# Side-chain replacements in a minibinder against an Archease domain-containing protein

The site on this Archease domain-containing protein posed a mixed chemical problem. Its helices set acidic side chains among nonpolar surfaces, while a strand and loop offered backbone groups beside an aromatic ring. A binder had to cover the nonpolar patches without stranding their polar neighbours.

Target sequence: MKNSAPKVFEEVEHTADAALRVYGQNWGDLLANAALGMFSVVADWEDVQPLTERKVSLQAMDGETLLVDWLSELLYLHEMEDVVYISFEILSASPNGLRAIVKGTEKWSPRTAIKAVTFNDLRIEKTPEGYAATIVFDT

Starting 68-residue binder: GERARRKRELRIQRRFRLYIAAAMAANPGNEEIISALKRALNRFYELTLKEGMPFSEAFEMLRREIEA

Co-folded model of the target and the binder:
């Protein structure tokens, strides 16, 4: 069955680390798709209930910083709580801030450990379809 | 043990990231300083994750350089 949905992330080749190309029609979609992409690198998970819920609120001086801080905070929560987040409800988002409800599972198995989210070559690009960015992780 | 050490390291890493974010907020519109702060975060990861410097040592070294 051919998937007709637009691509929201894809892994890209990187020499020593992992990298993702992420897309979004708006800031909220970009942030949500980046988070799903990051955890898809980190883990495989079971589609079971119940899910652990967290509220996340962040502010940042620019969009690249917001993206790094968003993913870094989720990675921190994942590492501290052993939860993989799989659902991202964006309540509000702009280049300078976001409020979200994230839901995750304790029923997951590891794929690739991500140690850090980096600013390496990070630039959020405006595209005809919205926004795109390449995110480099330290693994 | 090793798990406890990793969690202490993660807390230091998060504290450094938050320190960098605060430094950026204190310098709005200064592209040179903001770019240097982003490089400092990448440098922290290089020193700790790649070169094995103790996390608290890397934090203190880079903080001194930023505040100089």
């Amino acid at each position: 069955m051919k998937n007709s949905a637009p691509k929201v992330f894809e892994e890209v080749e990187h020499t020593a680390d992992a990298a993702l190309r992420v897309y979004g029609q708006n800031w909220g979609d970009l942030l949500a798709n980046a988070a799903l992409g990051m955890f898809s690198v980190v883990a495989d998970w079971e589609d079971v209930q119940p899910l652990t819920e967290r509220k996340v609120s962040l502010q940042a001086m620019d969009g690249e910083t917001l993206l790094v801080d968003w993913l870094s905070e989720l990675l921190y929560l994942h590492e501290m709580e052993d939860v993989v987040y799989i659902s991202f409800e964006i309540l509000s988002a702009s280049p300078n801030g976001l409020r979200a409800i994230v839901k995750g599972t304790e029923k997951w198995s590891p794929r690739t450990a991500i140690k850090a989210v980096t600013f390496n070559d990070l630039r959020i690009e405006k595209t005809p379809e919205g926004y795109a960015a390449t995110i480099v992780f330290d693994t | 043990g090793e798990r406890a050490r990793r969690k202490r390291e993660l807390r230091i890493q998060r504290r450094f990231r938050l320190y960098i974010a605060a430094a950026m907020a204190a310098n709005p519109g200064n592209e040179e300083i903001i770019s240097a702060l982003k490089r400092a975060l990448n440098r922290f990861y290089e020193l700790t994750l790649k070169e094995g410097m103790p996390f608290s040592e890397a934090f203190e070294m880079l903080r001194r350089e930023i505040e100089a």

All structures and effects on binding were a prediction model's estimates, not measurements. Initially, binder helix 1 ran past target Met80, Tyr76, Glu73 and Thr65, while helix 2 met target Phe119 and the strand preceding it. At each step, a script made replacements in the current lead, the best binder so far.

## Step 1: Glu6, Trp7 and His10

According to the prediction, glutamate in place of Arg6, tryptophan in place of Lys7 and histidine in place of Leu10 made the binder worse at holding the target. Trp7 still rested against target Met80, and His10 added a hydrogen bond to target Glu79. Position 6 lost only a marginal contact, so the contacts did not explain the decline.

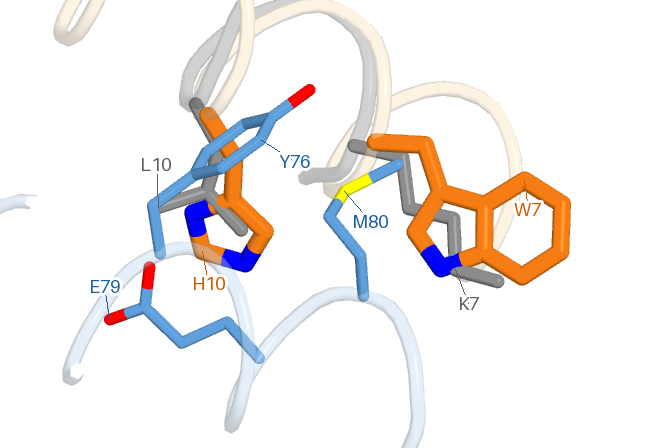
Histidine in place of Leu10 and tryptophan in place of Lys7 (old side chains gray, new orange) beside target Tyr76, Glu79 and Met80 (blue). Dashes in these pictures mark polar contacts in a single prediction; the text counts only contacts that most of the models share.

## Step 2: Ala10 and Asn45

With alanine in place of Leu10 and asparagine in place of Tyr45, the binder was predicted to outbind the current lead, and both were carried forward. Ala10 still met target Tyr76 and Glu79 but not Met80, and Asn45 only grazed the strand where tyrosine had packed. Binder Arg17 gained contact with target Asp69, while Lys50 lost its salt bridge to target Asp17. Smaller side chains may have let the helices settle differently.

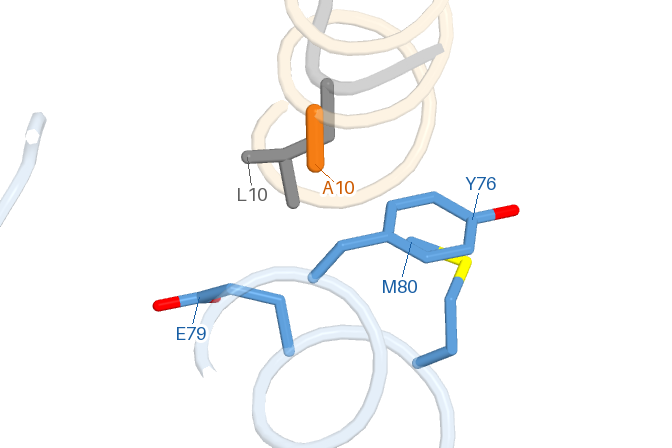
Alanine in place of Leu10 beside target Tyr76, Glu79 and Met80.

## Step 3: Leu42 and Phe49

Leucine in place of Asn42 and phenylalanine in place of Leu49 were evaluated, and the modelled binder was looser than the current lead. Leucine could not reproduce the hydrogen bonds to target Asn120 and the Phe119 backbone, a plausible cost. Phe49 kept contact with target Lys115 but lost Asp138.

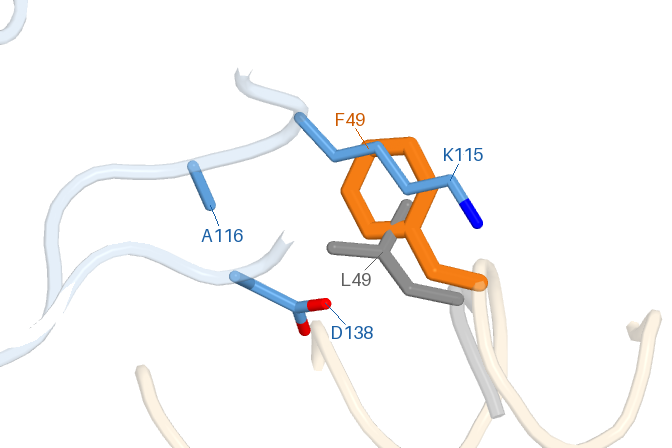
Phenylalanine in place of Leu49 beside target Lys115, Ala116 and Asp138.

## Step 4: His3, Tyr6 and Tyr14

Histidine in place of Arg3, with tyrosine in place of both Arg6 and Arg14, reduced predicted binding. Salt bridges to target Asp82, Glu79 and Glu73 disappeared, although Tyr14 hydrogen-bonded to Glu73. Removing so much positive charge opposite an acidic surface probably outweighed small gains elsewhere.

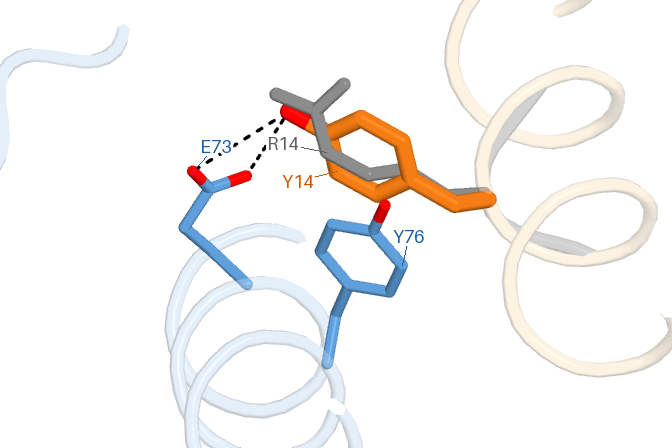
Tyrosine in place of Arg14 beside target Glu73 and Tyr76.

## Step 5: Tyr7, Glu13 and Ile41

Versus the current lead, the variant with tyrosine in place of Lys7, glutamate in place of Gln13 and isoleucine in place of Leu41 was predicted to be weaker. Tyr7 and Ile41 preserved packing against target Met80 and Phe119, respectively. Glu13 lost the hydrogen bond to the target's Lys115 backbone, perhaps because a carboxylate lacks glutamine's donor group.

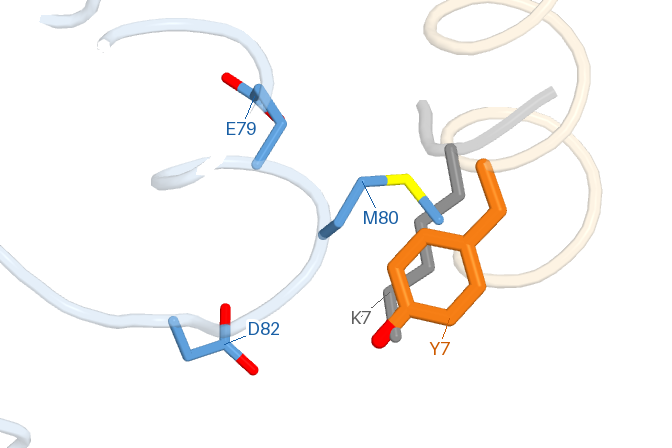
Tyrosine in place of Lys7 beside target Glu79, Met80 and Asp82.

## Step 6: Tyr38 and Ser42

According to the prediction, tyrosine in place of Lys38 and serine in place of Asn42 made the binder far worse at holding the target. The variant could not be placed reliably. Lys38 had paired with target Asp62, and Asn42 had hydrogen-bonded to the target's Phe119 loop, so helix 2 may have lost its anchorage.

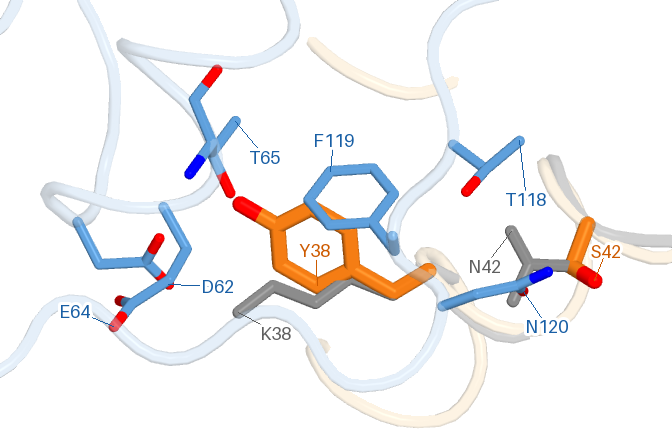
Tyrosine in place of Lys38 and serine in place of Asn42, overlaid on the earlier pose near target Asp62, Phe119 and Asn120.

## Step 7: Leu7 and Tyr42

With leucine in place of Lys7 and tyrosine in place of Asn42, the modelled binder fell far short of the current lead. Leu7 still lay against target Met80, but Tyr42 found no stable partner, and helix 1 lost packing against target Asp69 and Thr65. The ring was possibly too bulky for the loop that asparagine had bonded to.

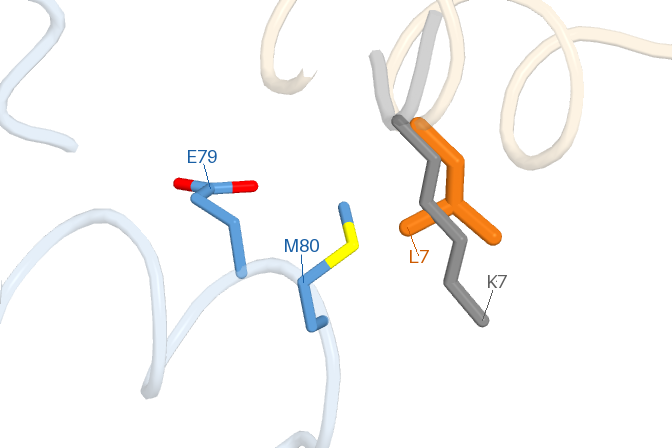
Leucine in place of Lys7 beside target Glu79 and Met80.

## Step 8: Leu11 and Asn24

Leucine in place of Arg11 and asparagine in place of Met24 were evaluated, giving looser computed binding than the current lead. Position 11 shifted from target Met80 to Tyr76, and Asn24 merely brushed target Thr65, where methionine had packed. Lost charge or lost nonpolar contact could have been responsible.

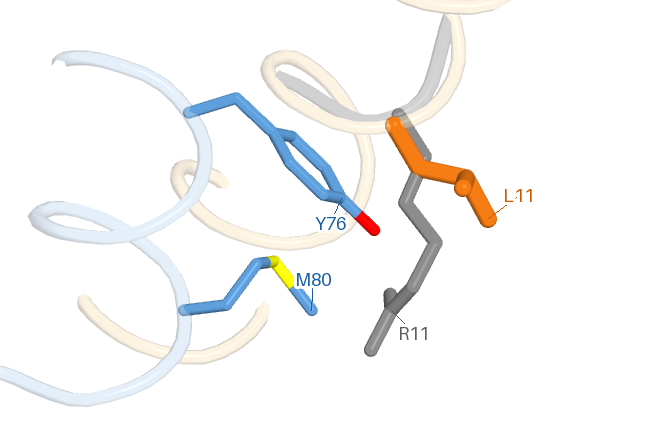
Leucine in place of Arg11 beside target Tyr76 and Met80.

## Step 9: Lys6 and Ile49

Lysine in place of Arg6 and isoleucine in place of Leu49 left predicted binding about as it was, and neither was retained. Ile49 preserved contact with target Lys115 and Asp138. Position 6 lost its salt bridge to target Glu79, perhaps offset by binder Lys50 regaining target Asp17.

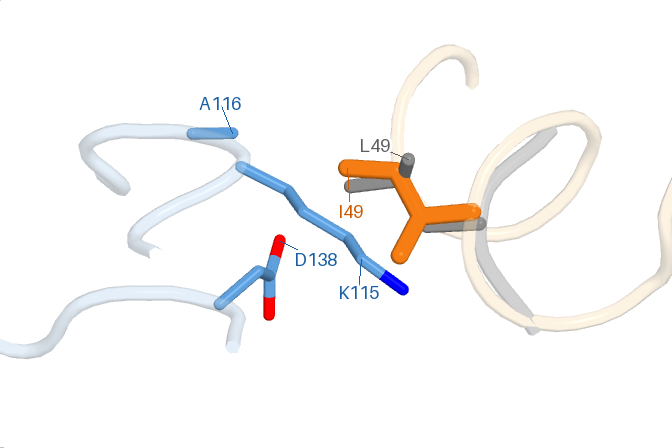
Isoleucine in place of Leu49 beside target Lys115, Ala116 and Asp138.

## Step 10: Asn17 and Ile41

Versus the current lead, the variant with asparagine in place of Arg17 and isoleucine in place of Leu41 was expected to bind more weakly. Ile41 still met target Phe119. The short, neutral Asn17 apparently could not replace arginine's salt bridge to target Glu73 or its packing against Asp69, and binder Gln13 also lost its hydrogen bond.

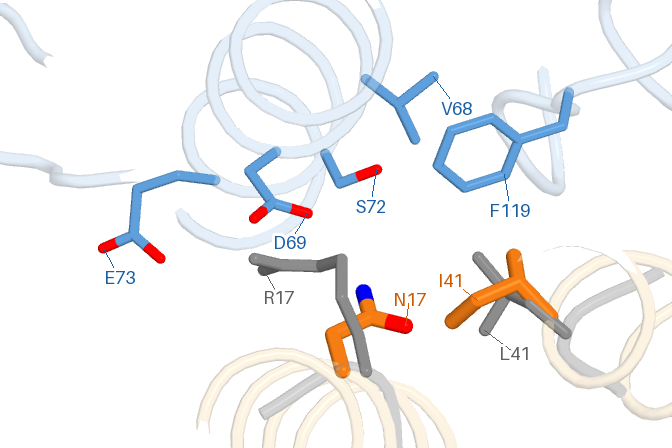
Asparagine in place of Arg17 and isoleucine in place of Leu41, with target Asp69, Ser72, Glu73 and Phe119.

## Step 11: Tyr17 and Lys45

According to the prediction, tyrosine in place of Arg17 and lysine in place of Asn45 greatly weakened the binder's hold. No dependable arrangement emerged. Tyrosine could not maintain the salt bridge to target Glu73, and Lys45 may have been unwelcome near target Lys115.

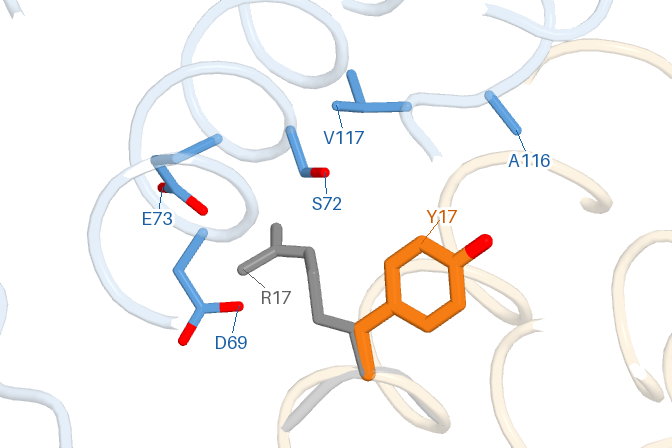
Tyrosine in place of Arg17, overlaid on the earlier pose near target Asp69, Ser72 and Glu73.

## Step 12: Lys18, Leu21 and Asp42

With lysine in place of Leu18, leucine in place of Ala21 and aspartate in place of Asn42, the binder was predicted to outbind the current lead, and all three were carried forward. Position 18, previously unengaged, formed salt bridges with target Asp69 and Glu73, and Leu21 packed against Asp69, which alanine had only grazed. Asp42 hydrogen-bonded to the backbones of both target Phe119 and Asn120.

Elsewhere, binder Met24 left target Thr65 to join binder Ile34 against target Met61. Charge pairing and closer fit probably both helped, but no replacement was tested alone.

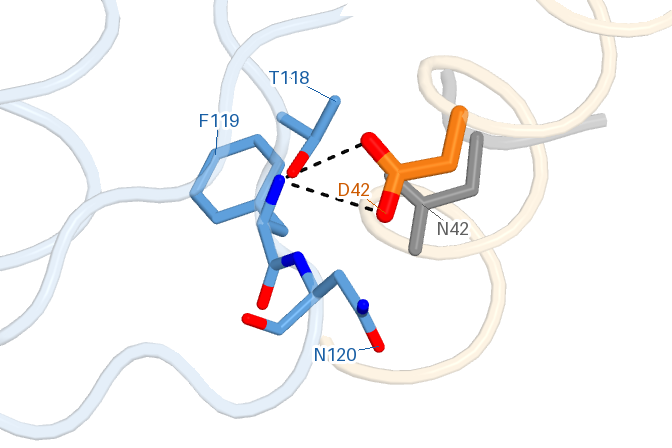
Aspartate in place of Asn42 beside target Thr118, Phe119 and Asn120.

## Step 13: Leu38, Trp45 and Asp49

Leucine in place of Lys38, tryptophan in place of Asn45 and aspartate in place of Leu49 were evaluated, and predicted binding was far looser. The binder's placement became uncertain. Possible causes included losing the salt bridge to target Asp62, crowding at target Ala116 and repulsion from target Asp138.

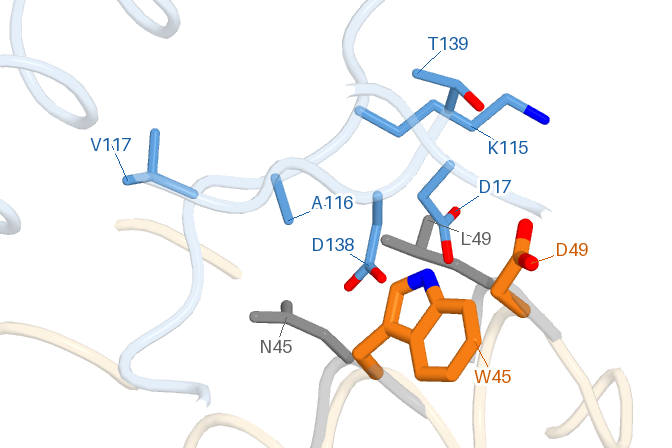
Tryptophan in place of Asn45 and aspartate in place of Leu49, overlaid on the earlier pose near target Lys115, Ala116 and Asp138.

## Step 14: Leu7, Phe14 and Ala45

Leucine in place of Lys7, phenylalanine in place of Arg14 and alanine in place of Asn45 left computed binding essentially unchanged, and the current lead stood. Leu7 and Phe14 kept packing against target Met80 and Tyr76, while Ala45 only skimmed target Ala116. Losing Arg14's salt bridge to target Glu73 was perhaps tolerable because binder Arg17 and Lys18 also paired with it.

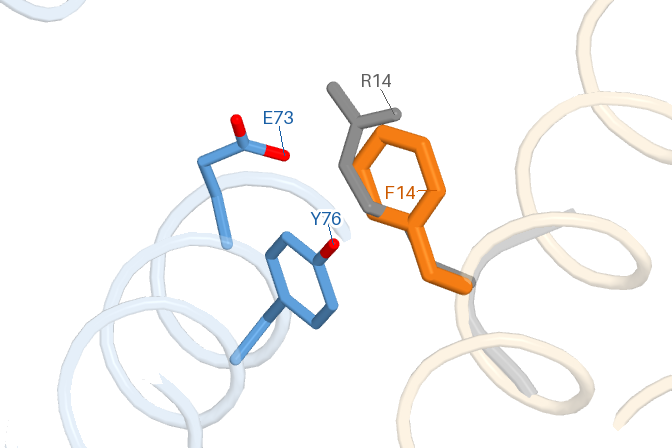
Phenylalanine in place of Arg14 beside target Glu73 and Tyr76.

## Step 15: Ile7, Tyr10 and Tyr13

Versus the current lead, the variant with isoleucine in place of Lys7 and tyrosine in place of both Ala10 and Gln13 was predicted to be far weaker. Tyr10 hydrogen-bonded to target Glu73, but binder Lys18 lost its salt bridge there. Ile7 and Tyr13 gave up hydrogen bonds to the target backbone at Met80 and Lys115. The added rings may have crowded helix 1.

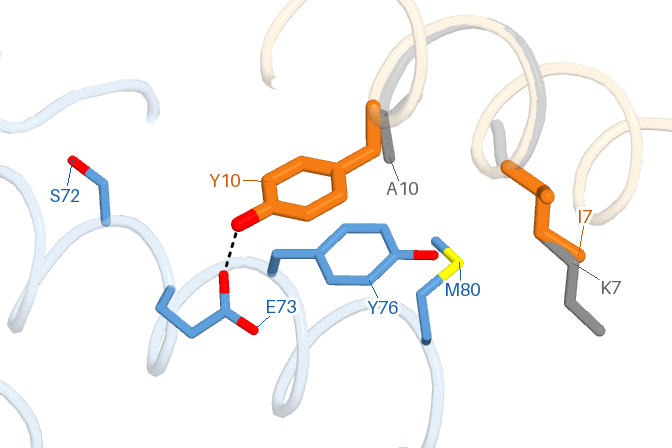
Tyrosine in place of Ala10 and isoleucine in place of Lys7 near target Glu73, Tyr76 and Met80, with the old binder overlaid on the new pose.

## Step 16: His17, Arg18 and Val38

According to the prediction, histidine in place of Arg17, arginine in place of Lys18 and valine in place of Lys38 made the binder far worse at holding the target. Its contacts could not be assigned with confidence. Although Arg18 conserved its charge, the other replacements presumably weakened pairing with target Asp69, Glu73 and Asp62.

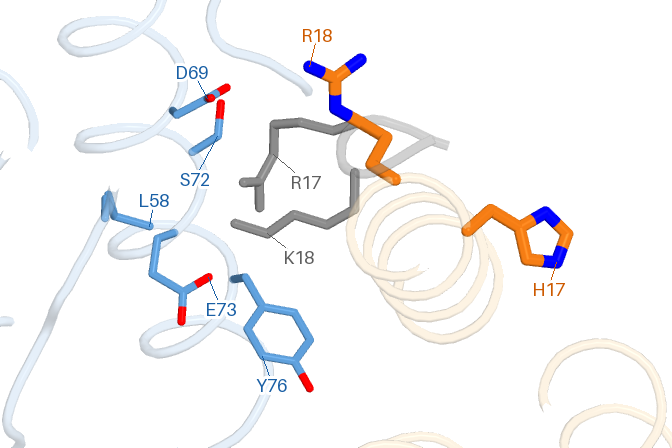
Arginine in place of Lys18 and histidine in place of Arg17, with target Asp69, Ser72, Glu73 and Tyr76.

## The final design

The best design came from step 12 and was predicted to bind far better than the start. It carried Ala10, Lys18, Leu21, Asp42 and Asn45.

Final sequence: GERARRKREARIQRRFRKYILAAMAANPGNEEIISALKRALDRFNELTLKEGMPFSEAFEMLRREIEA

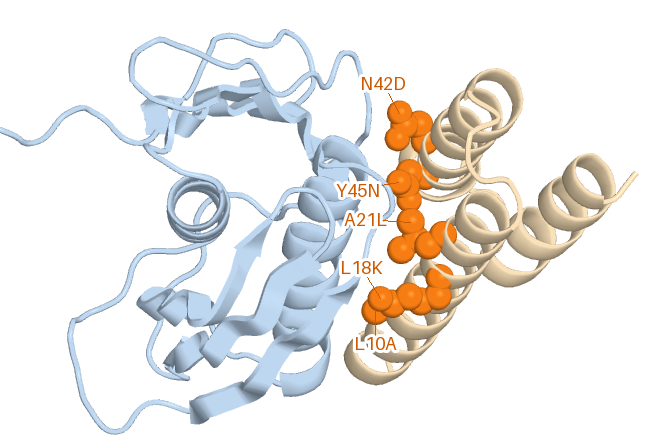
The final complex, with the target pale blue, the binder pale orange and side chains differing from the start as orange spheres.

## What the predictions favored

On binder helix 1, the predictions favored long, positive side chains at 17 and 18 facing target Asp69 and Glu73, and glutamine at 13 reaching the target's Lys115 backbone. A small residue at 10 and nonpolar ones at 21 and 24 accompanied the best result. Positions 7 and 14 accepted nonpolar replacements in a design that already had Lys18.

On helix 2, they favored lysine at 38 opposite target Asp62, aspartate or asparagine at 42 for the target's loop backbone, a compact residue at 45 and aliphatic packing at 41 and 49. Lys50, never replaced, paired with target Asp17 and Asp138.

Because replacements always came in groups, these preferences remained inferences. The predictions argued most consistently against removing binder Arg17 or Lys38, losing the Gln13 hydrogen bond, or putting a nonpolar or bulky side chain at 42.